Side-chain changes in a nanobody against a methyltransferase-family protein

A leucine on one of the target's helices sits at the centre of this site, where the starting binder meets it with a tyrosine, a tryptophan and a proline. The target is a Katanobacteria protein containing a methylated-DNA-[protein]-cysteine S-methyltransferase DNA binding domain, and the binder is a nanobody of 122 residues.

Target sequence: MEAQTSFKDRVLEEVRKIPKGSVAGYGQIALFAGKPRGAREVGWVLNRWGDDGVTPWWRIINAKGYISIKHNEISALEQKRLLENDGIEVGEDFSVPKIYFI

Starting binder: QVQLQESGGGLVQPGGSLRLSCAASGFTFSDYIMYWVRQAPEKGLEWVSTINPRTGLKYYKDSVKGRFTVSRDNAKNTLYLQMNSLKPEDAAQYYCAREGDGGDSDNPYDYRGQGTQVTVSS

Computed backbone of the complex, before any changes:
Amino acid sequence: MEAQTSFKDRVLEEVRKIPKGSVAGYGQIALFAGKPRGAREVGWVLNRWGDDGVTPWWRIINAKGYISIKHNEISALEQKRLLENDGIEVGEDFSVPKIYFI
Amino acid sequence: QVQLQESGGGLVQPGGSLRLSCAASGFTFSDYIMYWVRQAPEKGLEWVSTINPRTGLKYYKDSVKGRFTVSRDNAKNTLYLQMNSLKPEDAAQYYCAREGDGGDSDNPYDYRGQGTQVTVSS
């Protein structure tokens, strides 16, 4: 039953809906997943369960349109590469043009 | 100052239609992603629809897809939600909401209106 789906499961489901060539914000996914103030929790879900072979976790960026580099530079460069493989041009400052947002 | 005012709610029978409007002022409406969200009594806030001003693309919660249509008129600073084939589960207070400027990472929107009530009963 859809009403019993966990927030984790709803986050992963919503992220899987983002098509190649598009990105979404953490806050957008939180809203879609039913917890409008849960952007940080979306980040935790993706960090813990996002790399599952089917969820395009790299398509999620911050609301200002940047790949977050707070955690480490290697992870940010990996996300940039994955976005570039999607056909998205990512700036040297880790910016993603707003045209790519859903 | 940013203002959003919803209207067009009311009482309708199951299967009926309503068109909601959201009048916006105090910001450059054409620059912002807009959302429709709703809340039933004792329930959490539920996302309904999104319209992107840059791409024109529209997004819907699965349960309303095919029945609801979001649109915007940038010349009138107005957001719309056409709701067809209404069901009892659609009854809620409906709000329009403006995309947040990224200052609060926990909140995808920074302003919403007072809402308009949609009631579905026979």
């Amino acid at each position: 039953m859809e009403a019993q789906t966990s927030f984790k499961d709803r986050v992963l489901e919503e992220v899987r809906k983002i098509p190649k060539g598009s990105v979404a914000g953490y806050g957008q996914i939180a809203l879609f997943a039913g917890k409008p103030r849960g952007a940080r929790e979306v980040g935790w879900v993706l960090n813990r369960w996002g790399d599952d072979g089917v969820t395009p976790w790299w398509r999620i960026i911050n609301a200002k349109g940047y790949i977050s580099i707070k955690h480490n530079e290697i992870s940010a460069l990996e996300q940039k590469r994955l976005l570039e493989n999607d056909g998205i041009e990512v700036g040297e400052d880790f910016s993603v043009p707003k045209i790519y947002f859903i | 100052q940013v203002q959003l005012q919803e209207s067009g709610g009311g009482l309708v029978q199951p299967g009926g239609s309503l068109r909601l409007s959201c009048a916006a002022s105090g910001f450059t409406f054409s620059d912002y992603i807009m959302y429709w969200v709703r809340q039933a009594p004792e329930k959490g806030l539920e996302w309904v629809s999104t319209i992107n001003p840059r791409t024109g693309l529209k997004y819907y919660k699965d349960s309303v897809k095919g029945r609801f249509t979001v649109s915007r008129d940038n010349a009138k600073n107005t957001l719309y939600l056409q709701m067809n084939s209404l069901k009892p589960e659609d009854a809620a207070q409906y709000y329009c909401a403006r995309e947040g400027d990224g200052g609060d990472s926990d909140n995808p929107y920074d302003y919403r209106g007072q809402g308009t009530q949609v009631t579905v009963s026979s």

All structures here come from models, and every effect on binding is computed from them rather than measured. Numbering is sequential along each chain and follows no antibody scheme. Each candidate makes one change to the baseline, which is the best design so far.

1. Q: The binder's Asn52, in CDR2, hydrogen-bonds to the backbone of target Phe101 and Ile102 and rests against Ile102. Could you tell me whether Asn52→Trp is likely to hurt the interaction? A: Yes, it is predicted to hurt, and the baseline stays. No reliable pose emerges. A bulky indole probably cannot reproduce the small amide's bonds to this target loop.

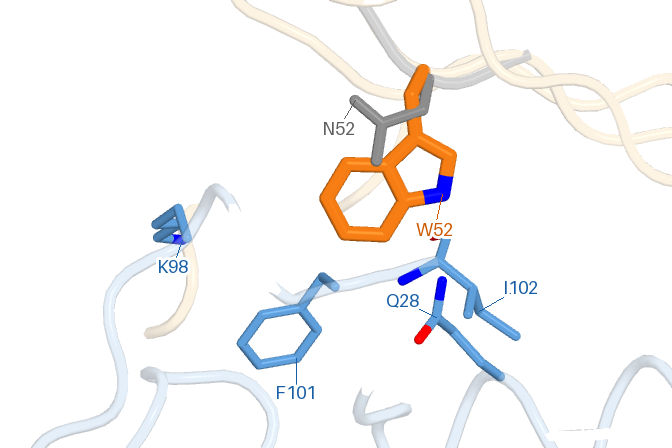
Asn52→Trp laid onto the earlier pose, with the old side chain gray, the new one orange, and target Gln28, Lys98, Phe101 and Ile102 blue. Throughout, dashed lines are the polar contacts of just the one model drawn; the text follows the consensus of the predictions, so the two can differ.

2. Q: What is your verdict on Asn52→Ser, which shortens that same backbone-binding side chain: a help, a hindrance, or neither? A: A predicted hindrance, so Asn52 remains. The binder's placement is again uncertain. Serine can form hydrogen bonds but may not reach far enough, which suggests that both the length and the chemistry of asparagine matter.

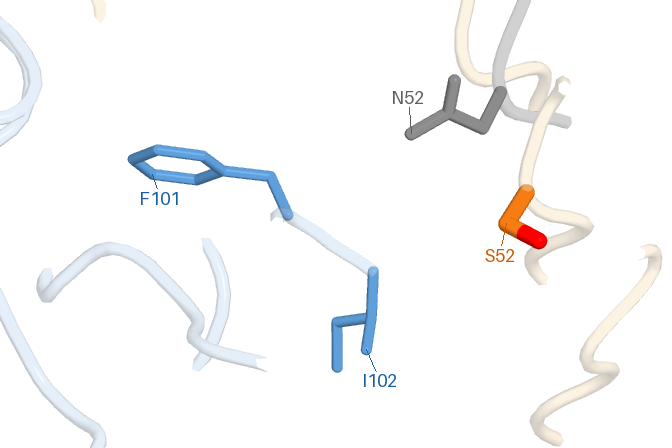
Asn52→Ser beside target Phe101 and Ile102.

3. Q: The binder's Tyr35, in CDR1, lies against target Leu31. Is the candidate with Tyr35→Trp a worse binder than the baseline? A: Yes, it is predicted to bind worse and is set aside. The model cannot place it with confidence. The fused rings may be too large for the space beside the target helix.

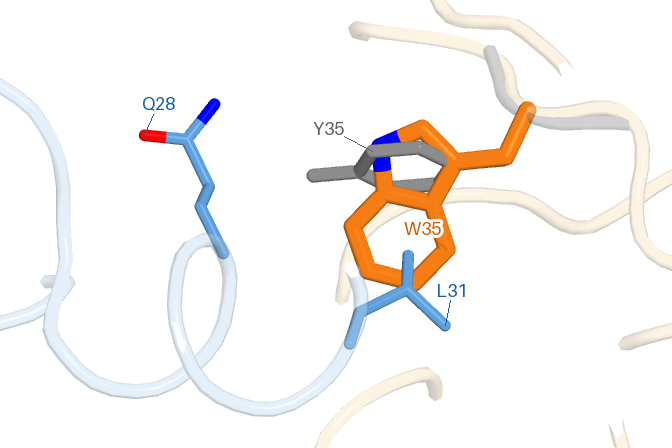
Tyr35→Trp laid onto the earlier pose, with target Gln28 and Leu31.

4. Q: Is Tyr35→Phe, which removes the hydroxyl from the ring touching target Leu31, likely to hurt the interaction? A: No, predicted binding stays about the same, and the baseline keeps tyrosine. Phenylalanine contacts target Gln28, Leu31 and Phe32. Binder Val37, Thr55 and Asn107 gain contacts with target Leu31, Ile99 and Pro36 respectively, while binder Asn52 stops resting on target Ile102. The ring appears to matter more than the hydroxyl, and the added contacts bring no clear benefit.

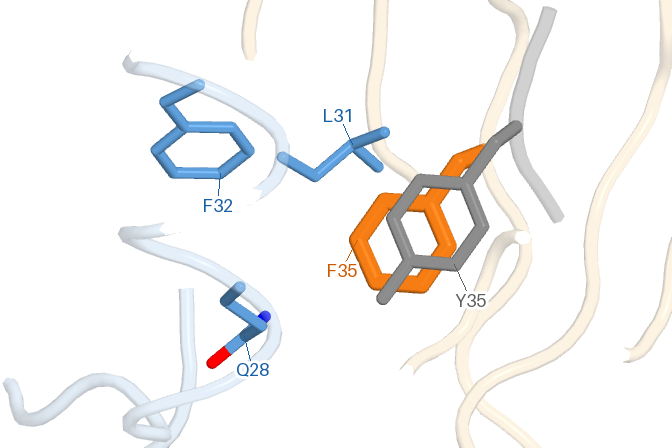
Tyr35→Phe with target Gln28, Leu31 and Phe32.

5. Q: The binder's Ser105, in CDR3, has no lasting contact with the target. Is Ser105→Asp a help, a hindrance, or neither? A: A help, by prediction, and this candidate becomes the baseline. Aspartate hydrogen-bonds to the backbone of target Tyr26, Gly27 and Ala63, and nestles against those residues and Asn62. Tyr26 and Gly27 begin a helix, where exposed backbone NH groups and a partial positive charge probably suit a carboxylate.

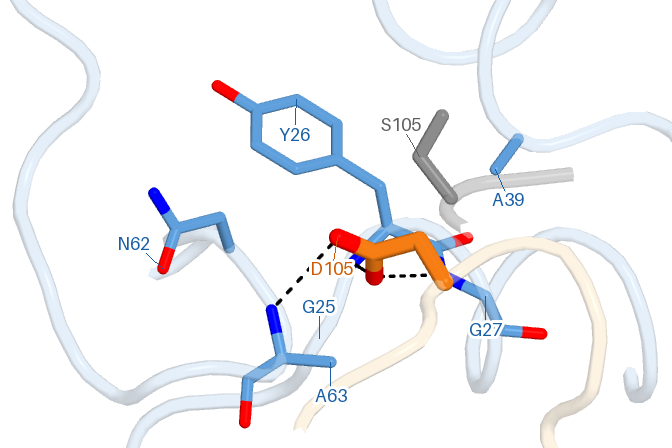
Ser105→Asp among target Gly25, Tyr26, Gly27, Ala39, Asn62 and Ala63.

6. Q: The binder's Asp106, in CDR3, forms a salt bridge with target Arg40 in the starting design but now only grazes target Pro36, Arg37 and Ala39. Does Asp106→Lys make a worse binder? A: Yes, computed binding is worse, so aspartate stays. Lysine only brushes Pro36 and Arg37. With so little direct contact, the likely cause is a positive charge brought near the target's arginines.

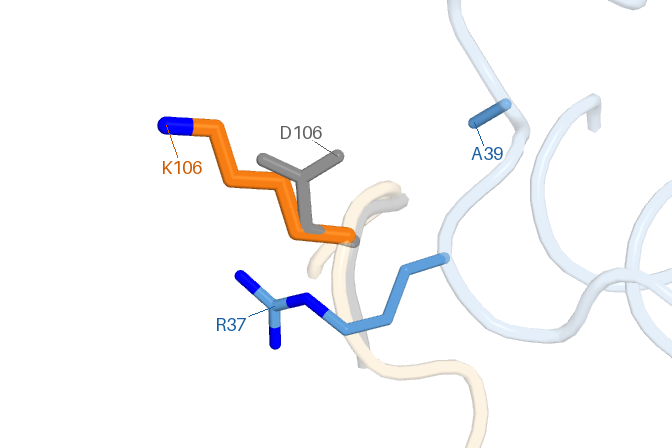
Asp106→Lys near target Arg37 and Ala39.

7. Q: The binder's Asp105 bonds to the backbone of target Tyr26, Gly27 and Ala63. Would you expect Asp105→His to hurt the interaction? A: Yes, the modelled interaction weakens, and Asp105 is kept. Histidine loses those bonds and makes only glancing contact with target Gly27, Ala39 and Ala63. Like serine, it presumably cannot match a carboxylate at accepting several hydrogen bonds at once.

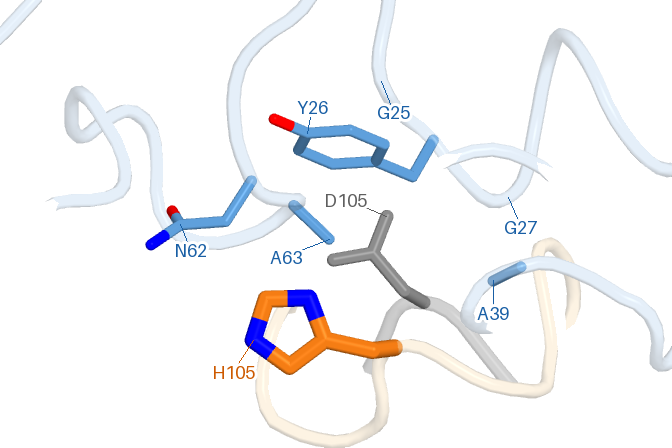
Asp105→His among target Gly25, Tyr26, Gly27, Ala39, Asn62 and Ala63.

8. Q: The binder's Arg54, in CDR2, leans on target Lys98 and Ile99, close to the lysine's positive charge. How would you judge Arg54→Lys: help, hindrance, or neither? A: A predicted help, and it is carried forward. Lys54 makes no persistent target contact. Binder Pro108 gains contact with target Pro36, while binder Asn52 loses its packing against target Ile102. Since lysine is also positive, the benefit may come from moving that charge away from Lys98.

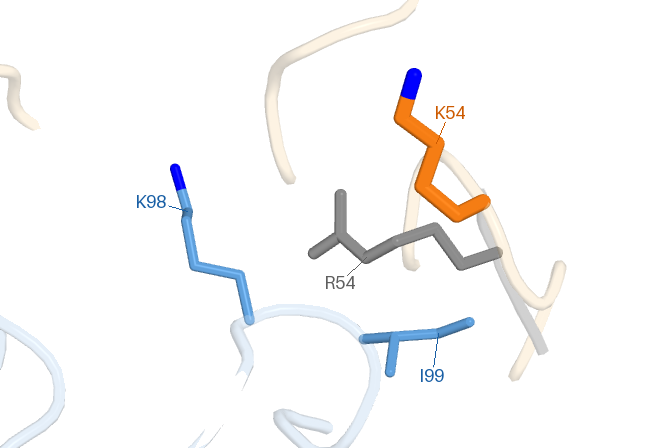
Arg54→Lys with target Lys98 and Ile99.

9. Q: The binder's Pro53, in CDR2, has no regular partner on the target. Is binding worse after Pro53→Asp? A: Yes, it is predicted to be worse, so proline remains. Aspartate finds no partner either, and the contacts do not explain the result. Proline may help hold the loop in shape for neighbouring Asn52.

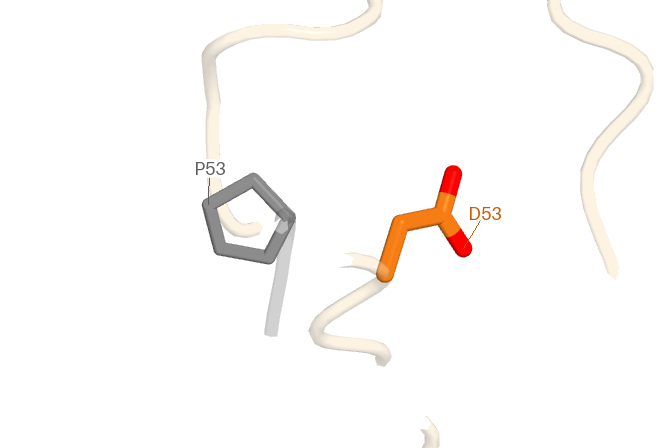
Pro53→Asp, with no target residue close enough to be drawn.

10. Q: Could you say whether Tyr35→Gln, which replaces the binder's ring against target Leu31, is likely to hurt the interaction? A: Yes, it is predicted to hurt badly, and the baseline is unchanged. No dependable pose is found. A flexible polar amide is probably a poor partner for leucine. Together with the tryptophan and phenylalanine results, this points to a single aromatic ring as the best fit.

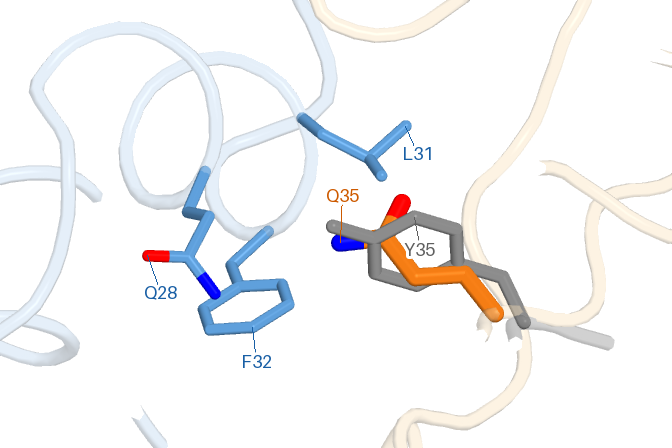
Tyr35→Gln with target Gln28, Leu31 and Phe32.

11. Q: The binder's Tyr59, in CDR2, sits against target Lys17, Phe32 and Ile102. Does Tyr59→Arg help, hinder, or do neither? A: It is a large hindrance in the prediction and is dropped. Arginine forms a salt bridge with target Glu14 and still touches Phe32 and Ile102, but loses Lys17. Binder Pro108 also leaves target Pro36. The salt bridge apparently cannot make up for replacing an aromatic face with a positive charge near Lys17.

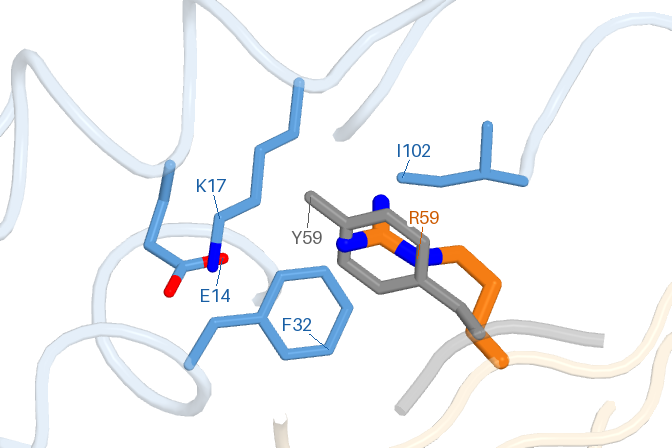
Tyr59→Arg with target Glu14, Lys17, Phe32 and Ile102.

12. Q: The binder's Tyr109, in CDR3, touches target Leu31 in the baseline. Is the candidate with Tyr109→Ile a worse binder? A: No, it is predicted to bind better and becomes the baseline. Isoleucine keeps the contact with Leu31, while binder Pro108 loses its own. A compact aliphatic side chain may fit the leucine more comfortably, though the contacts alone do not explain the gain.

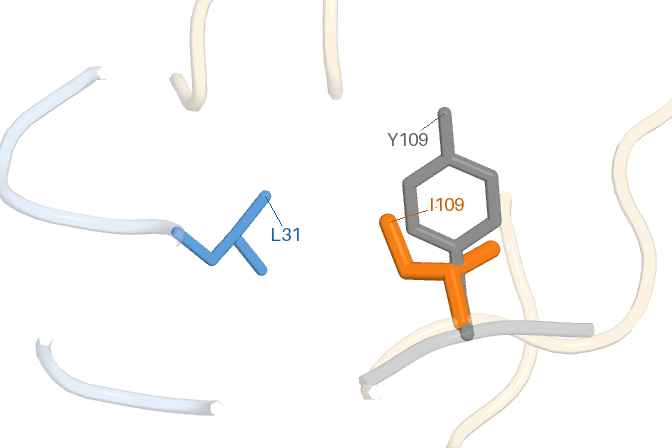
Tyr109→Ile beside target Leu31.

13. Q: The binder's Gly103, in CDR3, skims target Ala63 and Lys64. Is Gly103→Val likely to harm the interaction? A: Yes, weaker binding is expected, so glycine stays. Valine only grazes Lys64. Binder Gly102 gains a hydrogen bond between its backbone and that of Lys64, but binder Asp105 loses its packing against target Gly27. A branched residue may restrict the turn that positions the aspartate.

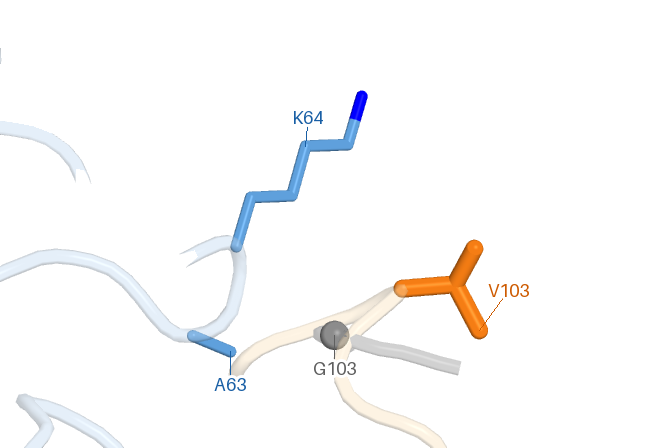
Gly103→Val near target Ala63 and Lys64.

14. Q: The binder's Thr55, in CDR2, lightly touches target Ile99. What is your verdict on Thr55→Val: a help, a hindrance, or neither? A: A computed hindrance, and threonine is retained. Valine has no consistent target contact, and binder Tyr59 loses its packing against target Lys17 and Phe32. Threonine and valine are similar in shape, so the hydroxyl may be helping to organize CDR2.

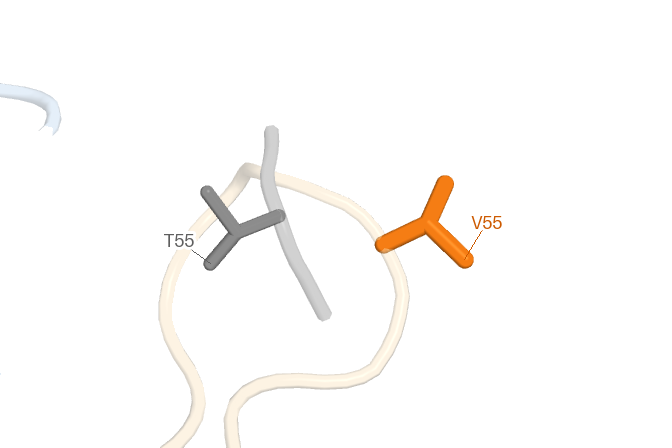
Thr55→Val, with the old binder laid onto the new pose and no target residue close enough to be drawn.

15. Q: The binder's Tyr59 now hydrogen-bonds to the backbone of target Glu14, besides touching Lys17, Phe32 and Ile102. Does Tyr59→Trp leave a worse binder than the baseline? A: No, predicted binding improves, and the change is adopted. Tryptophan gives up the hydrogen bond, keeps the other contacts and adds target Pro19. Binder Asp31 gains a backbone hydrogen bond to target Lys98, and binder Thr55 settles against target Ile99, although binder Asp105 loses packing against target Gly27. The broader aromatic face probably covers this largely nonpolar patch more fully.

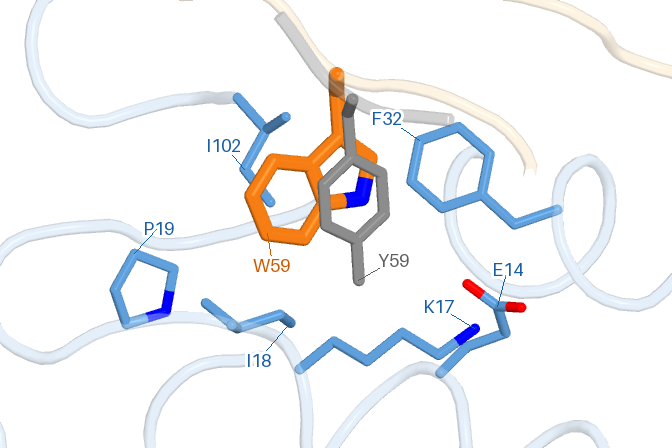
Tyr59→Trp with target Glu14, Lys17, Ile18, Pro19, Phe32 and Ile102.

16. Q: The binder's Trp59 spans target Lys17, Pro19, Phe32 and Ile102. Is Trp59→Ile likely to hurt the interaction? A: Yes, it is predicted to hurt, so tryptophan stays. Isoleucine reaches only Ile102. Binder Asp105 and Pro108 regain packing against target Gly27 and Leu31 respectively, while binder Thr55 loses target Ile99. Being hydrophobic seems insufficient here without the reach of a flat ring.

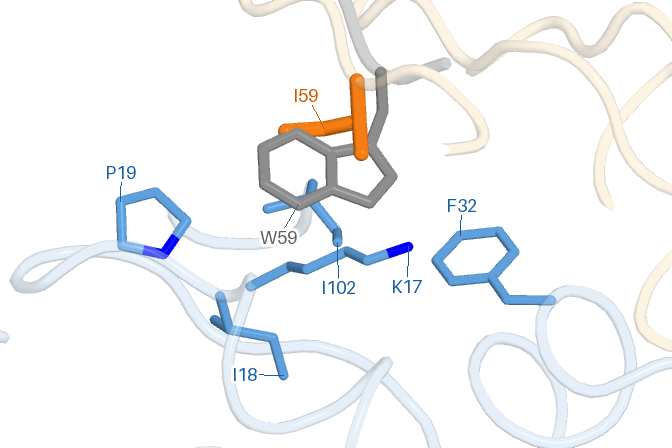
Trp59→Ile with target Lys17, Ile18, Pro19, Phe32 and Ile102.

The best design in the series carries Arg54→Lys + Tyr59→Trp + Ser105→Asp + Tyr109→Ile. It is predicted to bind far better than the starting design, and its interface is modelled with confidence.

Final binder: QVQLQESGGGLVQPGGSLRLSCAASGFTFSDYIMYWVRQAPEKGLEWVSTINPKTGLKWYKDSVKGRFTVSRDNAKNTLYLQMNSLKPEDAAQYYCAREGDGGDDDNPIDYRGQGTQVTVSS

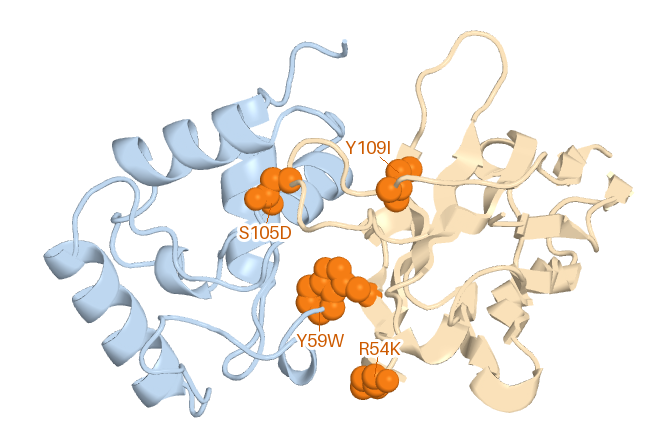
The whole final complex, with the target pale blue, the binder pale orange, and side chains that differ from the start as orange spheres.

The predictions favor a binder that covers the target's nonpolar surface with side chains of suitable size. Target Leu31 is best matched by a single aromatic ring at binder position 35, tyrosine or phenylalanine, and by isoleucine over tyrosine at 109. The patch formed by target Lys17, Pro19, Phe32 and Ile102 prefers a broad aromatic at 59, with tryptophan the best of those tried.

They also favor short polar side chains that bond to the target's backbone: aspartate at binder position 105 for target Tyr26, Gly27 and Ala63, and asparagine at 52 for target Phe101. In the final model, binder Trp47 adds packing against target Leu31 and Phe32, and binder Asp62 and Glu99 form salt bridges with target Lys17 and Lys98 respectively, though no candidate tests these positions.

The predictions discourage positive charge close to the target's basic residues, as with arginine at binder position 54 or 59 and lysine at 106, and they disfavor tryptophan at 35 or 52. They also support keeping binder Pro53, Thr55 and Gly103, which may shape the loops that present the main contacts.